The surface this nanobody came to cover in the models was a patch of strands, helices and loops on a nucleotide modification associated domain-containing protein from Silvanigrellales. Every structure and binding effect described here was predicted by computer, and none was measured.

Target sequence: MNNRAFIIRIGANLKENKGLSPIFKDNTYEYIPSPLENTLNINKHHNHRHYSKMNCQNEHLVGMHMSSFVDEGTGHLDPEFYTFTYGETRAPYITQLKKLKDGDMILFSILLQKYDIKKDNFVLNGEPHIYILGFFTIHDVKNNIHEFQGPFTESSIKGFEKNCNEHIIYRNNHISTPGNKKLLLIQGDKNHSIIFKTPFRISKEEKIQSKIAKRWGIDASPKSMQLNWCQNIENIKNDLYDHGNLNRWLEWNIP

Starting nanobody (VHH): DVQLVESGGGLVHPGGSLRLSCAASGRTFSKYPMGWFRQAPGKDREFVAAINSKGIIIYYADSVQGRFTISRDNDKNSVYLQMNSLKPEDTAVYYCAALRGGLYPPTEADVDYWGRGTQVTVSS

Structure prediction before any mutation:
């Protein structure tokens, strides 16, 4: 049996956001989602997804908005951790994700910037590193991985509207005649998927630590989509389940 | 338009301190991230410190972290640089800058408005 894990980069990035999601000395973080691909405001109902309107959840950041850490823009909340859903529209990634099998995992990696908390300020401290924020486990491919061809009809997305997955909402409201109209929607197994309270570091700066790369079986090819596949799922499970057992699942996982 | 005027430069012995001020006039100062750059004789202008428009998020160049403190007062349209433990290597003209956005290592291309500069000399 050769189950694998697929790593997906998520969250705000320096190129588009000119800022990163923060992590603090107590290893708690704030997940700031990546920006929408299109800056056009086609649907006024997306107004609440501006970073200046998105409240931070971290205890250090009460009363602050995500725009404190990134340039103003519109966030794309994907994955939706409280629904265990992830949507993908990029054709090369869809091709790889369609290879997922029962027992495979998706690992969500994010670049986090350390901040020191001073009296009234947050001061950048050191270089950012890559962390695993959480993972989804695939239990039942037939029922939990669906490819949709847009534009979506009510029947094609029935049952997903209530999950509020940003890709479903975005695709239904985005009028695009050319290009890729596919959405691959992935539902993680609620019993075997976890979002960490404190993330699991895997790199020094943007270079995956050689011990992690070897232990997880990460293909080190810099030009291959194979960098996203990890071959040694039992080692990944051991490392991440141990980490998850010490870090309770986030409270939004309760329902 | 924003006009920026620096003050507080001067001559100081190694290990000493100076406090630079930058007064802004014109447009809404409180909407700009602000920064300090410096240029030593014969060298390119380099980043020193930046602070976001709300005065909450701060970034320092590695060479000054722990010694310099940037702050701002939006009611007085001013930004400050407290420089402690000064070294001869800190000798430069210091420029106040209003930034287009972002705090991660700004270049001169990220600056919308420059101040006139103030000389800081650290010498025995």
């Amino acid at each position: 049996m050769n189950n694998r894990a697929f790593i997906i980069r998520i969250g705000a990035n320096l190129k588009e956001n000119k800022g990163l999601s923060p992590i603090f000395k107590d290893n708690t973080y704030e997940y700031i989602p990546s920006p929408l691909e299109n800056t056009l405001n086609i649907n006024k109902h997306h107004n609440h997804r501006h970073y200046s309107k998105m409240n931070c959840q971290n205890e250090h950041l009460v009363g602050m908005h995500m725009s404190s850490f990134v340039d103003e823009g519109t966030g794309h909340l994907d994955p939706e951790f409280y629904t265990f859903t992830y949507g993908e529209t990029r054709a090369p990634y869809i091709t790889q994700l369609k290879k997922l099998k029962d027992g495979d995992m998706i690992l969500f990696s994010i670049l986090l910037q350390k901040y020191d908390i001073k009296k009234d300020n947050f001061v950048l401290n050191g270089e950012p590193h890559i962390y695993i924020l959480g993972f989804f486990t695939i239990h039942d491919v037939k029922n939990n991985i669906h490819e949709f061809q847009g534009p979506f009809t009510e029947s094609s997305i029935k049952g997903f509207e209530k999950n509020c997955n940003e890709h479903i909402i975005y695709r239904n409201n985005h009028i695009s005649t050319p290009g890729n109209k596919k959405l691959l929607l992935i539902q993680g197994d609620k019993n075997h998927s976890i979002i960490f309270k404190t993330p699991f570091r895997i790199s020094k700066e943007e270079k995956i630590q050689s011990k992690i790369a070897k232990r997880w079986g990460i293909d080190a090819s810099p030009k291959s989509m194979q960098l996203n596949w990890c071959q040694n799922i039992e080692n990944i499970k051991n490392d991440l389940y141990d980490h998850g057992n010490l870090n309770r699942w986030l409270e939004w996982n309760i329902p | 338009d924003v006009q920026l005027v620096e003050s507080g430069g001067g001559l100081v012995h190694p290990g000493g301190s100076l406090r630079l001020s930058c007064a802004a006039s014109g447009r809404t100062f409180s909407k700009y991230p602000m920064g300090w750059f410096r240029q030593a004789p014969g060298k390119d202008r380099e980043f020193v410190a930046a602070i976001n428009s709300k005065g909450i998020i701060i970034y320092y160049a590695d060479s000054v972290q722990g010694r310099f403190t940037i702050s701002r007062d939006n009611d007085k349209n001013s930004v400050y640089l407290q420089m402690n433990s000064l070294k001869p290597e800190d000798t430069a003209v210091y420029y106040c800058a209003a930034l287009r956005g972002g705090l991660y290592p700004p270049t001169e291309a990220d600056v919308d408005y420059w101040g006139r500069g103030t000389q800081v000399t650290v010498s025995s």

Residues are numbered sequentially along each chain, without an antibody numbering scheme. Each variant was made from the working design, meaning the best one up to that point.

The first edit was Y104→N in the binder's CDR3. The starting design could not be placed reliably on the target, so the tyrosine's partners were unknown. Predicted binding after the edit was weaker. The variant had no dependable placement either, which left only the guess that a small amide was a poor substitute for a large aromatic ring.

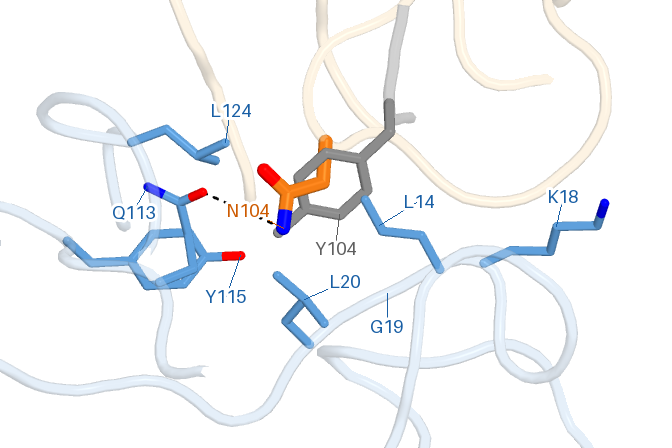
Y104→N, with the old side chain in gray, the new one in orange, and target residues including L14, K18 and Y115 in blue. Dashes in these pictures mark polar contacts in a single prediction; only those that persist from model to model count as bonds in the text.

The N52→R variant, also built from the starting design, changed a CDR2 asparagine whose contacts were unknown. It was modelled as the weaker binder. Arginine added length and positive charge, but without a trustworthy pose neither could be tied to the loss.

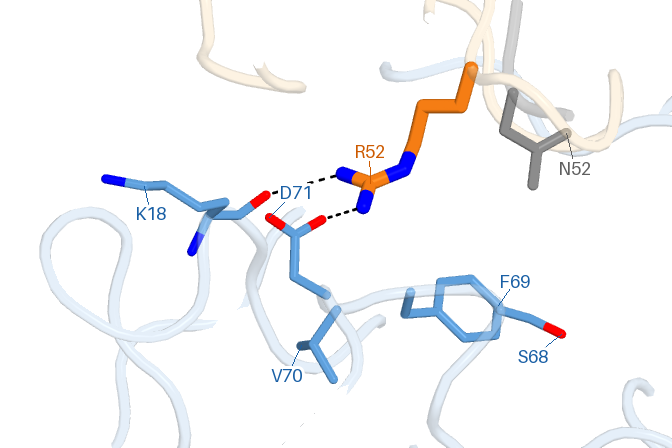
N52→R, shown with target residues K18, S68, F69, V70 and D71.

Y104→I replaced the unplaced CDR3 tyrosine with a branched aliphatic residue. With this edit, the binder was expected to hold the target less tightly. The complex remained uncertain, though the result suggested that hydrophobicity alone could not stand in for tyrosine.

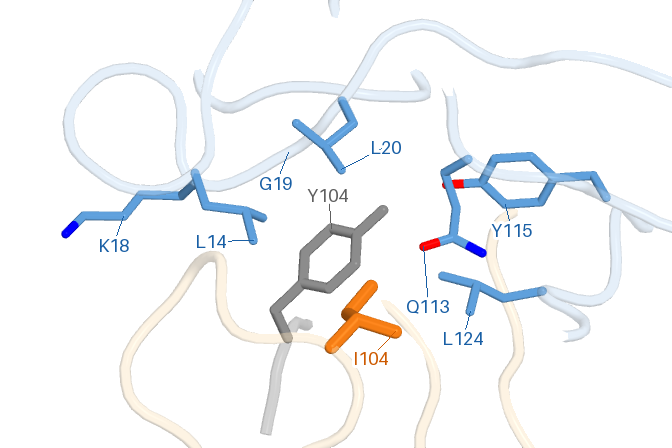
Y104→I, shown with target residues including L14, L20 and L124.

I58→W enlarged a CDR2 isoleucine that had no established partners in the starting design. Computed affinity stood below that of the working design. The indole may have been too bulky, but there was no reliable structure against which to check that idea.

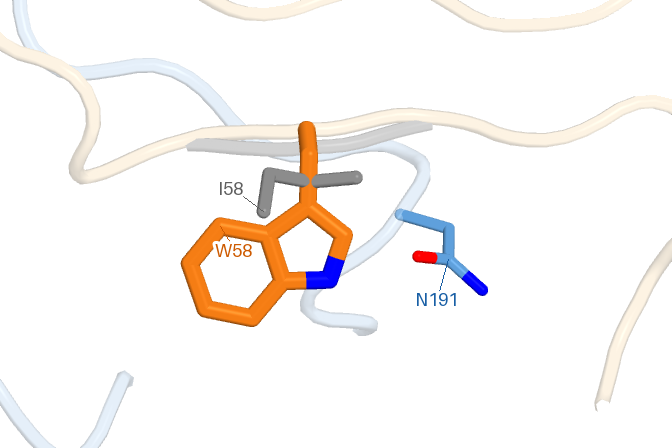
I58→W near target N191, with the old binder laid onto the new pose.

Y104→S kept a hydroxyl but removed the ring of the tyrosine, whose contacts were still unresolved. The predicted outcome was a loss of affinity, again without a clear binding mode. Since asparagine, isoleucine and serine all fell short, the size or aromatic character of tyrosine probably mattered.

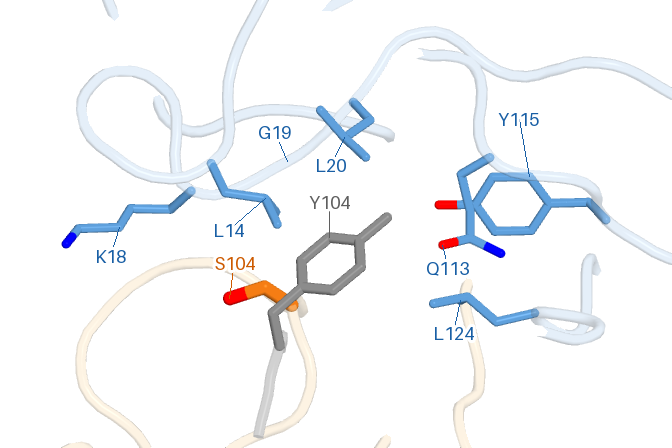
Y104→S, shown with target residues including L14, Q113 and Y115.

Y59→K put a flexible, charged side chain in place of a CDR2 tyrosine with no known partners. Predicted binding was stronger, and this became the working design. The complex could now be modelled with confidence, and K59 lay against target L124. Lysine's methylene chain may have suited the leucine while leaving its charge exposed to water, although what the tyrosine had been doing remained unknown.

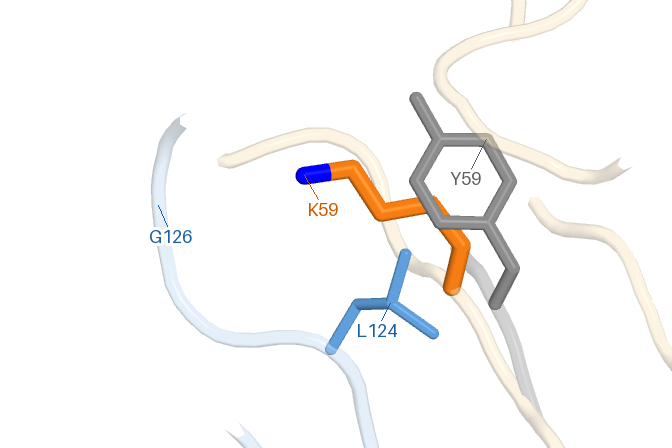
Y59→K, shown with target residues L124 and G126.

The I57→L variant was built on the K59 design, in which I57 of CDR2 nestled against target F69, Y115 and F122. It was predicted to be the stronger binder and was carried forward. Leucine touched the same aromatic cluster, so the contacts alone did not explain the gain. Moving the branch point one carbon outward plausibly gave a better fit at the same volume.

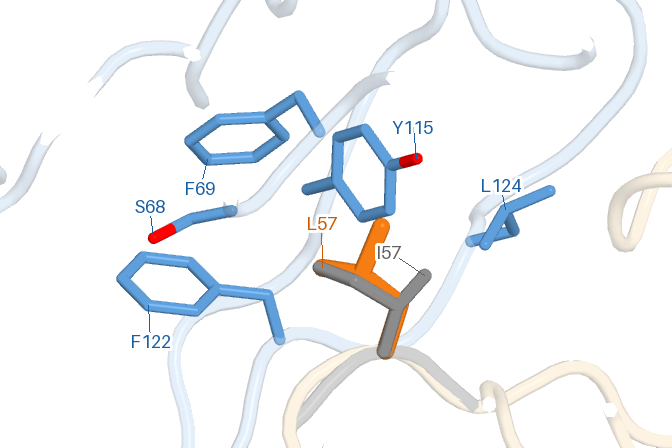
I57→L, shown with target residues including F69, Y115 and F122.

P105→K/A109→G changed two CDR3 residues, neither of which had a persistent contact with the target. With these edits, the binder was expected to bind more tightly, and both joined the working design. K105 formed a salt bridge with target E127, while G109 still had no regular partner. The charge pair was an appealing explanation, but removing a proline and adding a glycine could also have relaxed the loop, and neither edit was tested alone.

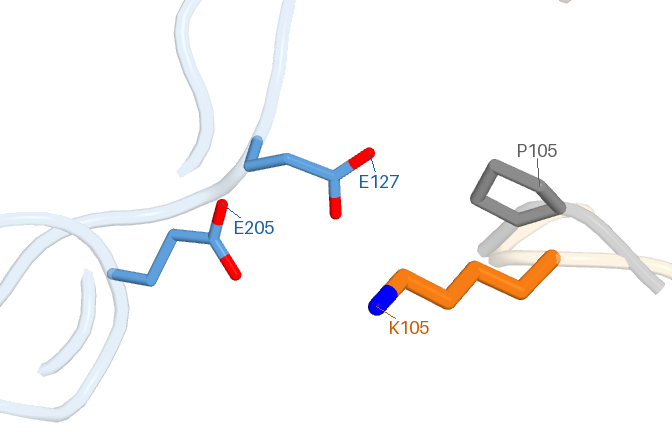
P105→K, shown with target residues E127 and E205.

In G101→L/Y104→R, both in CDR3, the old glycine had grazed target K18 and the tyrosine had rested on target L14. Modelled affinity stood far below that of the working design. L101 found no lasting contact, whereas R104 lay against target L14 and P128 and formed a salt bridge with target E127. Extra contacts therefore did not guarantee a better prediction. Losing the aromatic ring would fit the earlier results at position 104, but losing glycine's backbone freedom could also have been responsible.

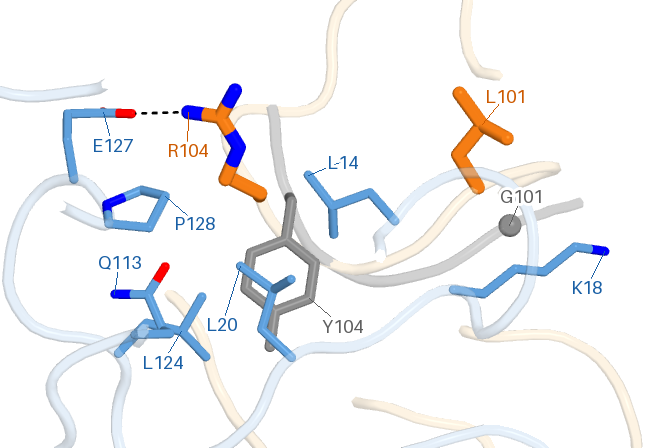
G101→L/Y104→R, shown with target residues including L14, K18, E127 and P128.

G102→D/L103→F altered neighbouring CDR3 residues that only brushed target K18 and L124, respectively. The predicted outcome was essentially no change in affinity, and the working design was retained. D102 now skimmed target L14, and F103 made similarly light contact with target L124. Both positions seemed peripheral enough to accept these residues, though opposing effects could have cancelled.

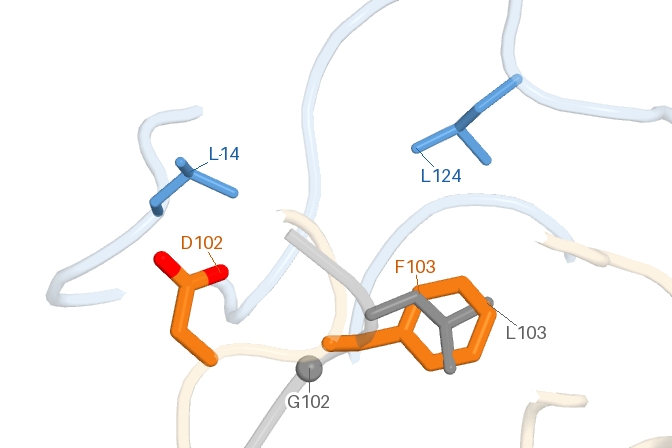
G102→D/L103→F near target L14 and L124, with the old binder laid onto the new pose.

I56→D replaced a CDR2 isoleucine that sat against target S68 and F122 and was hydrogen bonded to F122, backbone to backbone. Computed binding after the edit was much weaker. The backbone bond survived, but the side-chain packing disappeared. A short, charged aspartate probably could not cover the phenylalanine and was costly to strip of water beside it.

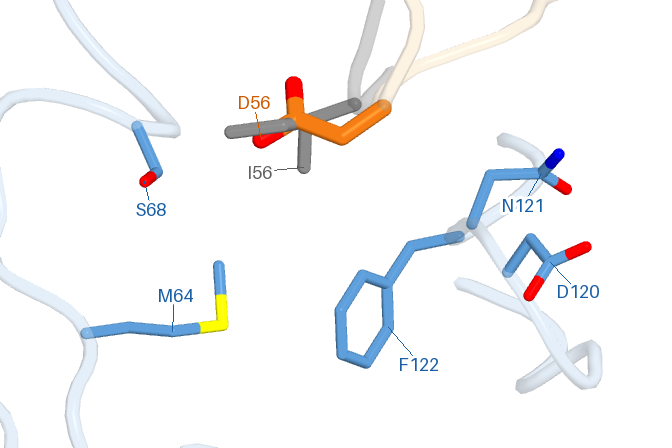
I56→D, shown with target residues including S68, D120 and F122.

The L57→W variant changed the CDR2 leucine lodged among target F69, Y115 and F122. It was predicted to be a far weaker binder than the working design and could no longer be positioned reliably. Given that isoleucine fitted here and leucine did better, the likely reading was a snug hydrophobic site with too little room for an indole.

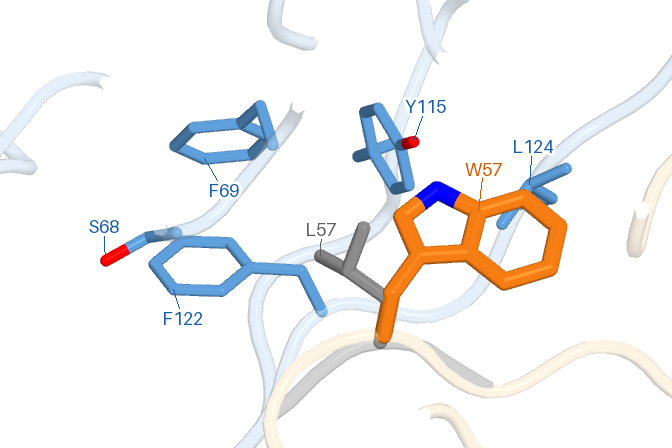
L57→W laid onto the earlier design's pose, with target residues including F69, Y115 and F122.

K54→F/G102→D combined edits in CDR2 and CDR3. The lysine had hydrogen bonded to the backbone and side chain of target S67, and the glycine had lightly touched target K18. With this pair, the binder was expected to bind much less tightly. F54 kept only a glancing contact with S67, while D102 settled against K18. Phenylalanine's ring cannot replace those hydrogen bonds, and G102→D had been tolerated alongside L103→F, so K54→F was the likelier cause, although it was never isolated.

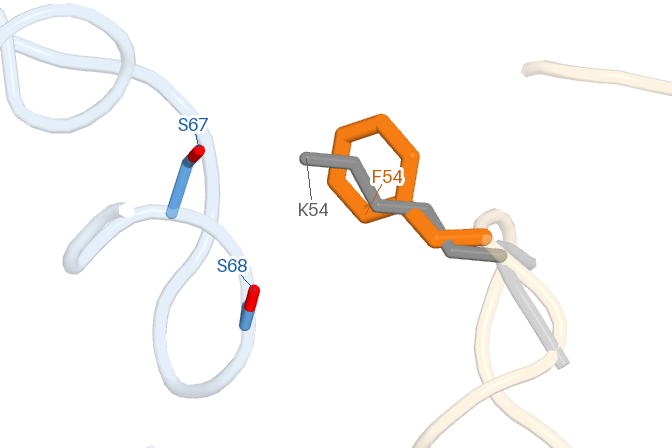
K54→F, shown with target residues S67 and S68.

L103→A shortened the CDR3 leucine that just reached target L124. Predicted affinity stood below that of the working design. Alanine had no consistent target contact, although binder Y104 gained a hydrogen bond to target Q113. Together with the apparent tolerance of phenylalanine, this suggested that hydrophobic bulk at position 103 helped, perhaps by covering the interface edge or supporting the loop.

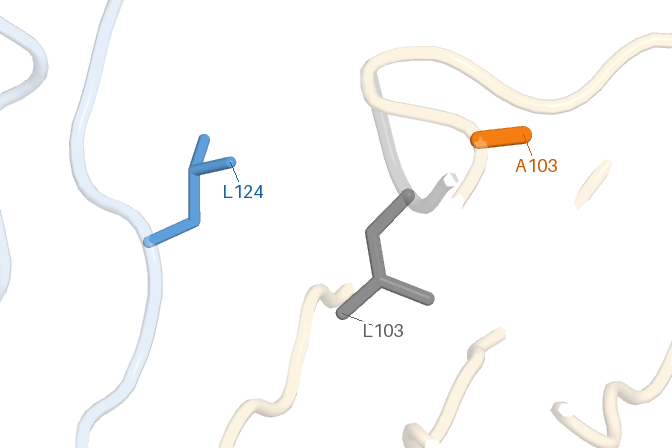
L103→A, shown with target residue L124.

The best design overall carried I57→L/Y59→K/P105→K/A109→G. It had a confidently modelled interface and was predicted to bind far better than the starting nanobody.

Final sequence: DVQLVESGGGLVHPGGSLRLSCAASGRTFSKYPMGWFRQAPGKDREFVAAINSKGILIKYADSVQGRFTISRDNDKNSVYLQMNSLKPEDTAVYYCAALRGGLYKPTEGDVDYWGRGTQVTVSS

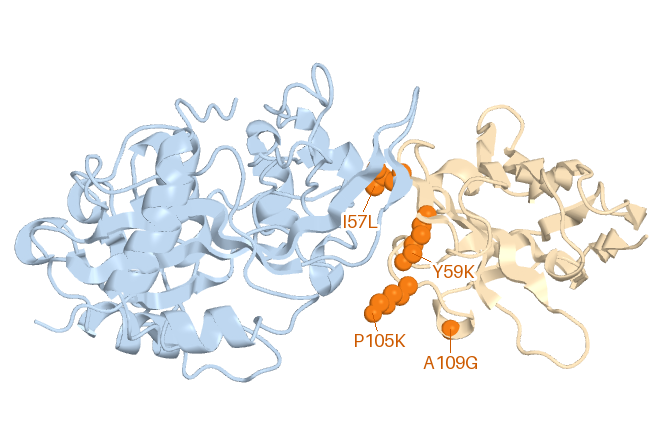
The whole final complex, with the target in pale blue, the binder in pale orange, and side chains that differ from the start as orange spheres.

For this target, the predictions favoured an interface built around CDR2. Binder I56 and I58 made backbone hydrogen bonds along the target strand bearing F122 and L124, while I58 and framework Y60 covered target V123. The preferred binder side chains were medium-sized aliphatics at 56 and 57, with leucine at 57 facing the aromatic cluster, lysine at 59 beside target L124, and probably a hydrogen bond donor such as lysine at 54 for target S67. In CDR3 they favoured a sizeable hydrophobic residue at 103, tyrosine at 104 against target L14, and lysine at 105 opposite target E127, in combination with glycine at 109.

The predictions argued against arginine at binder position 52, aspartate at 56, tryptophan at 57 or 58, alanine at 103, and asparagine, isoleucine or serine at 104. They also strongly disfavoured G101→L/Y104→R and K54→F/G102→D, which were judged as pairs.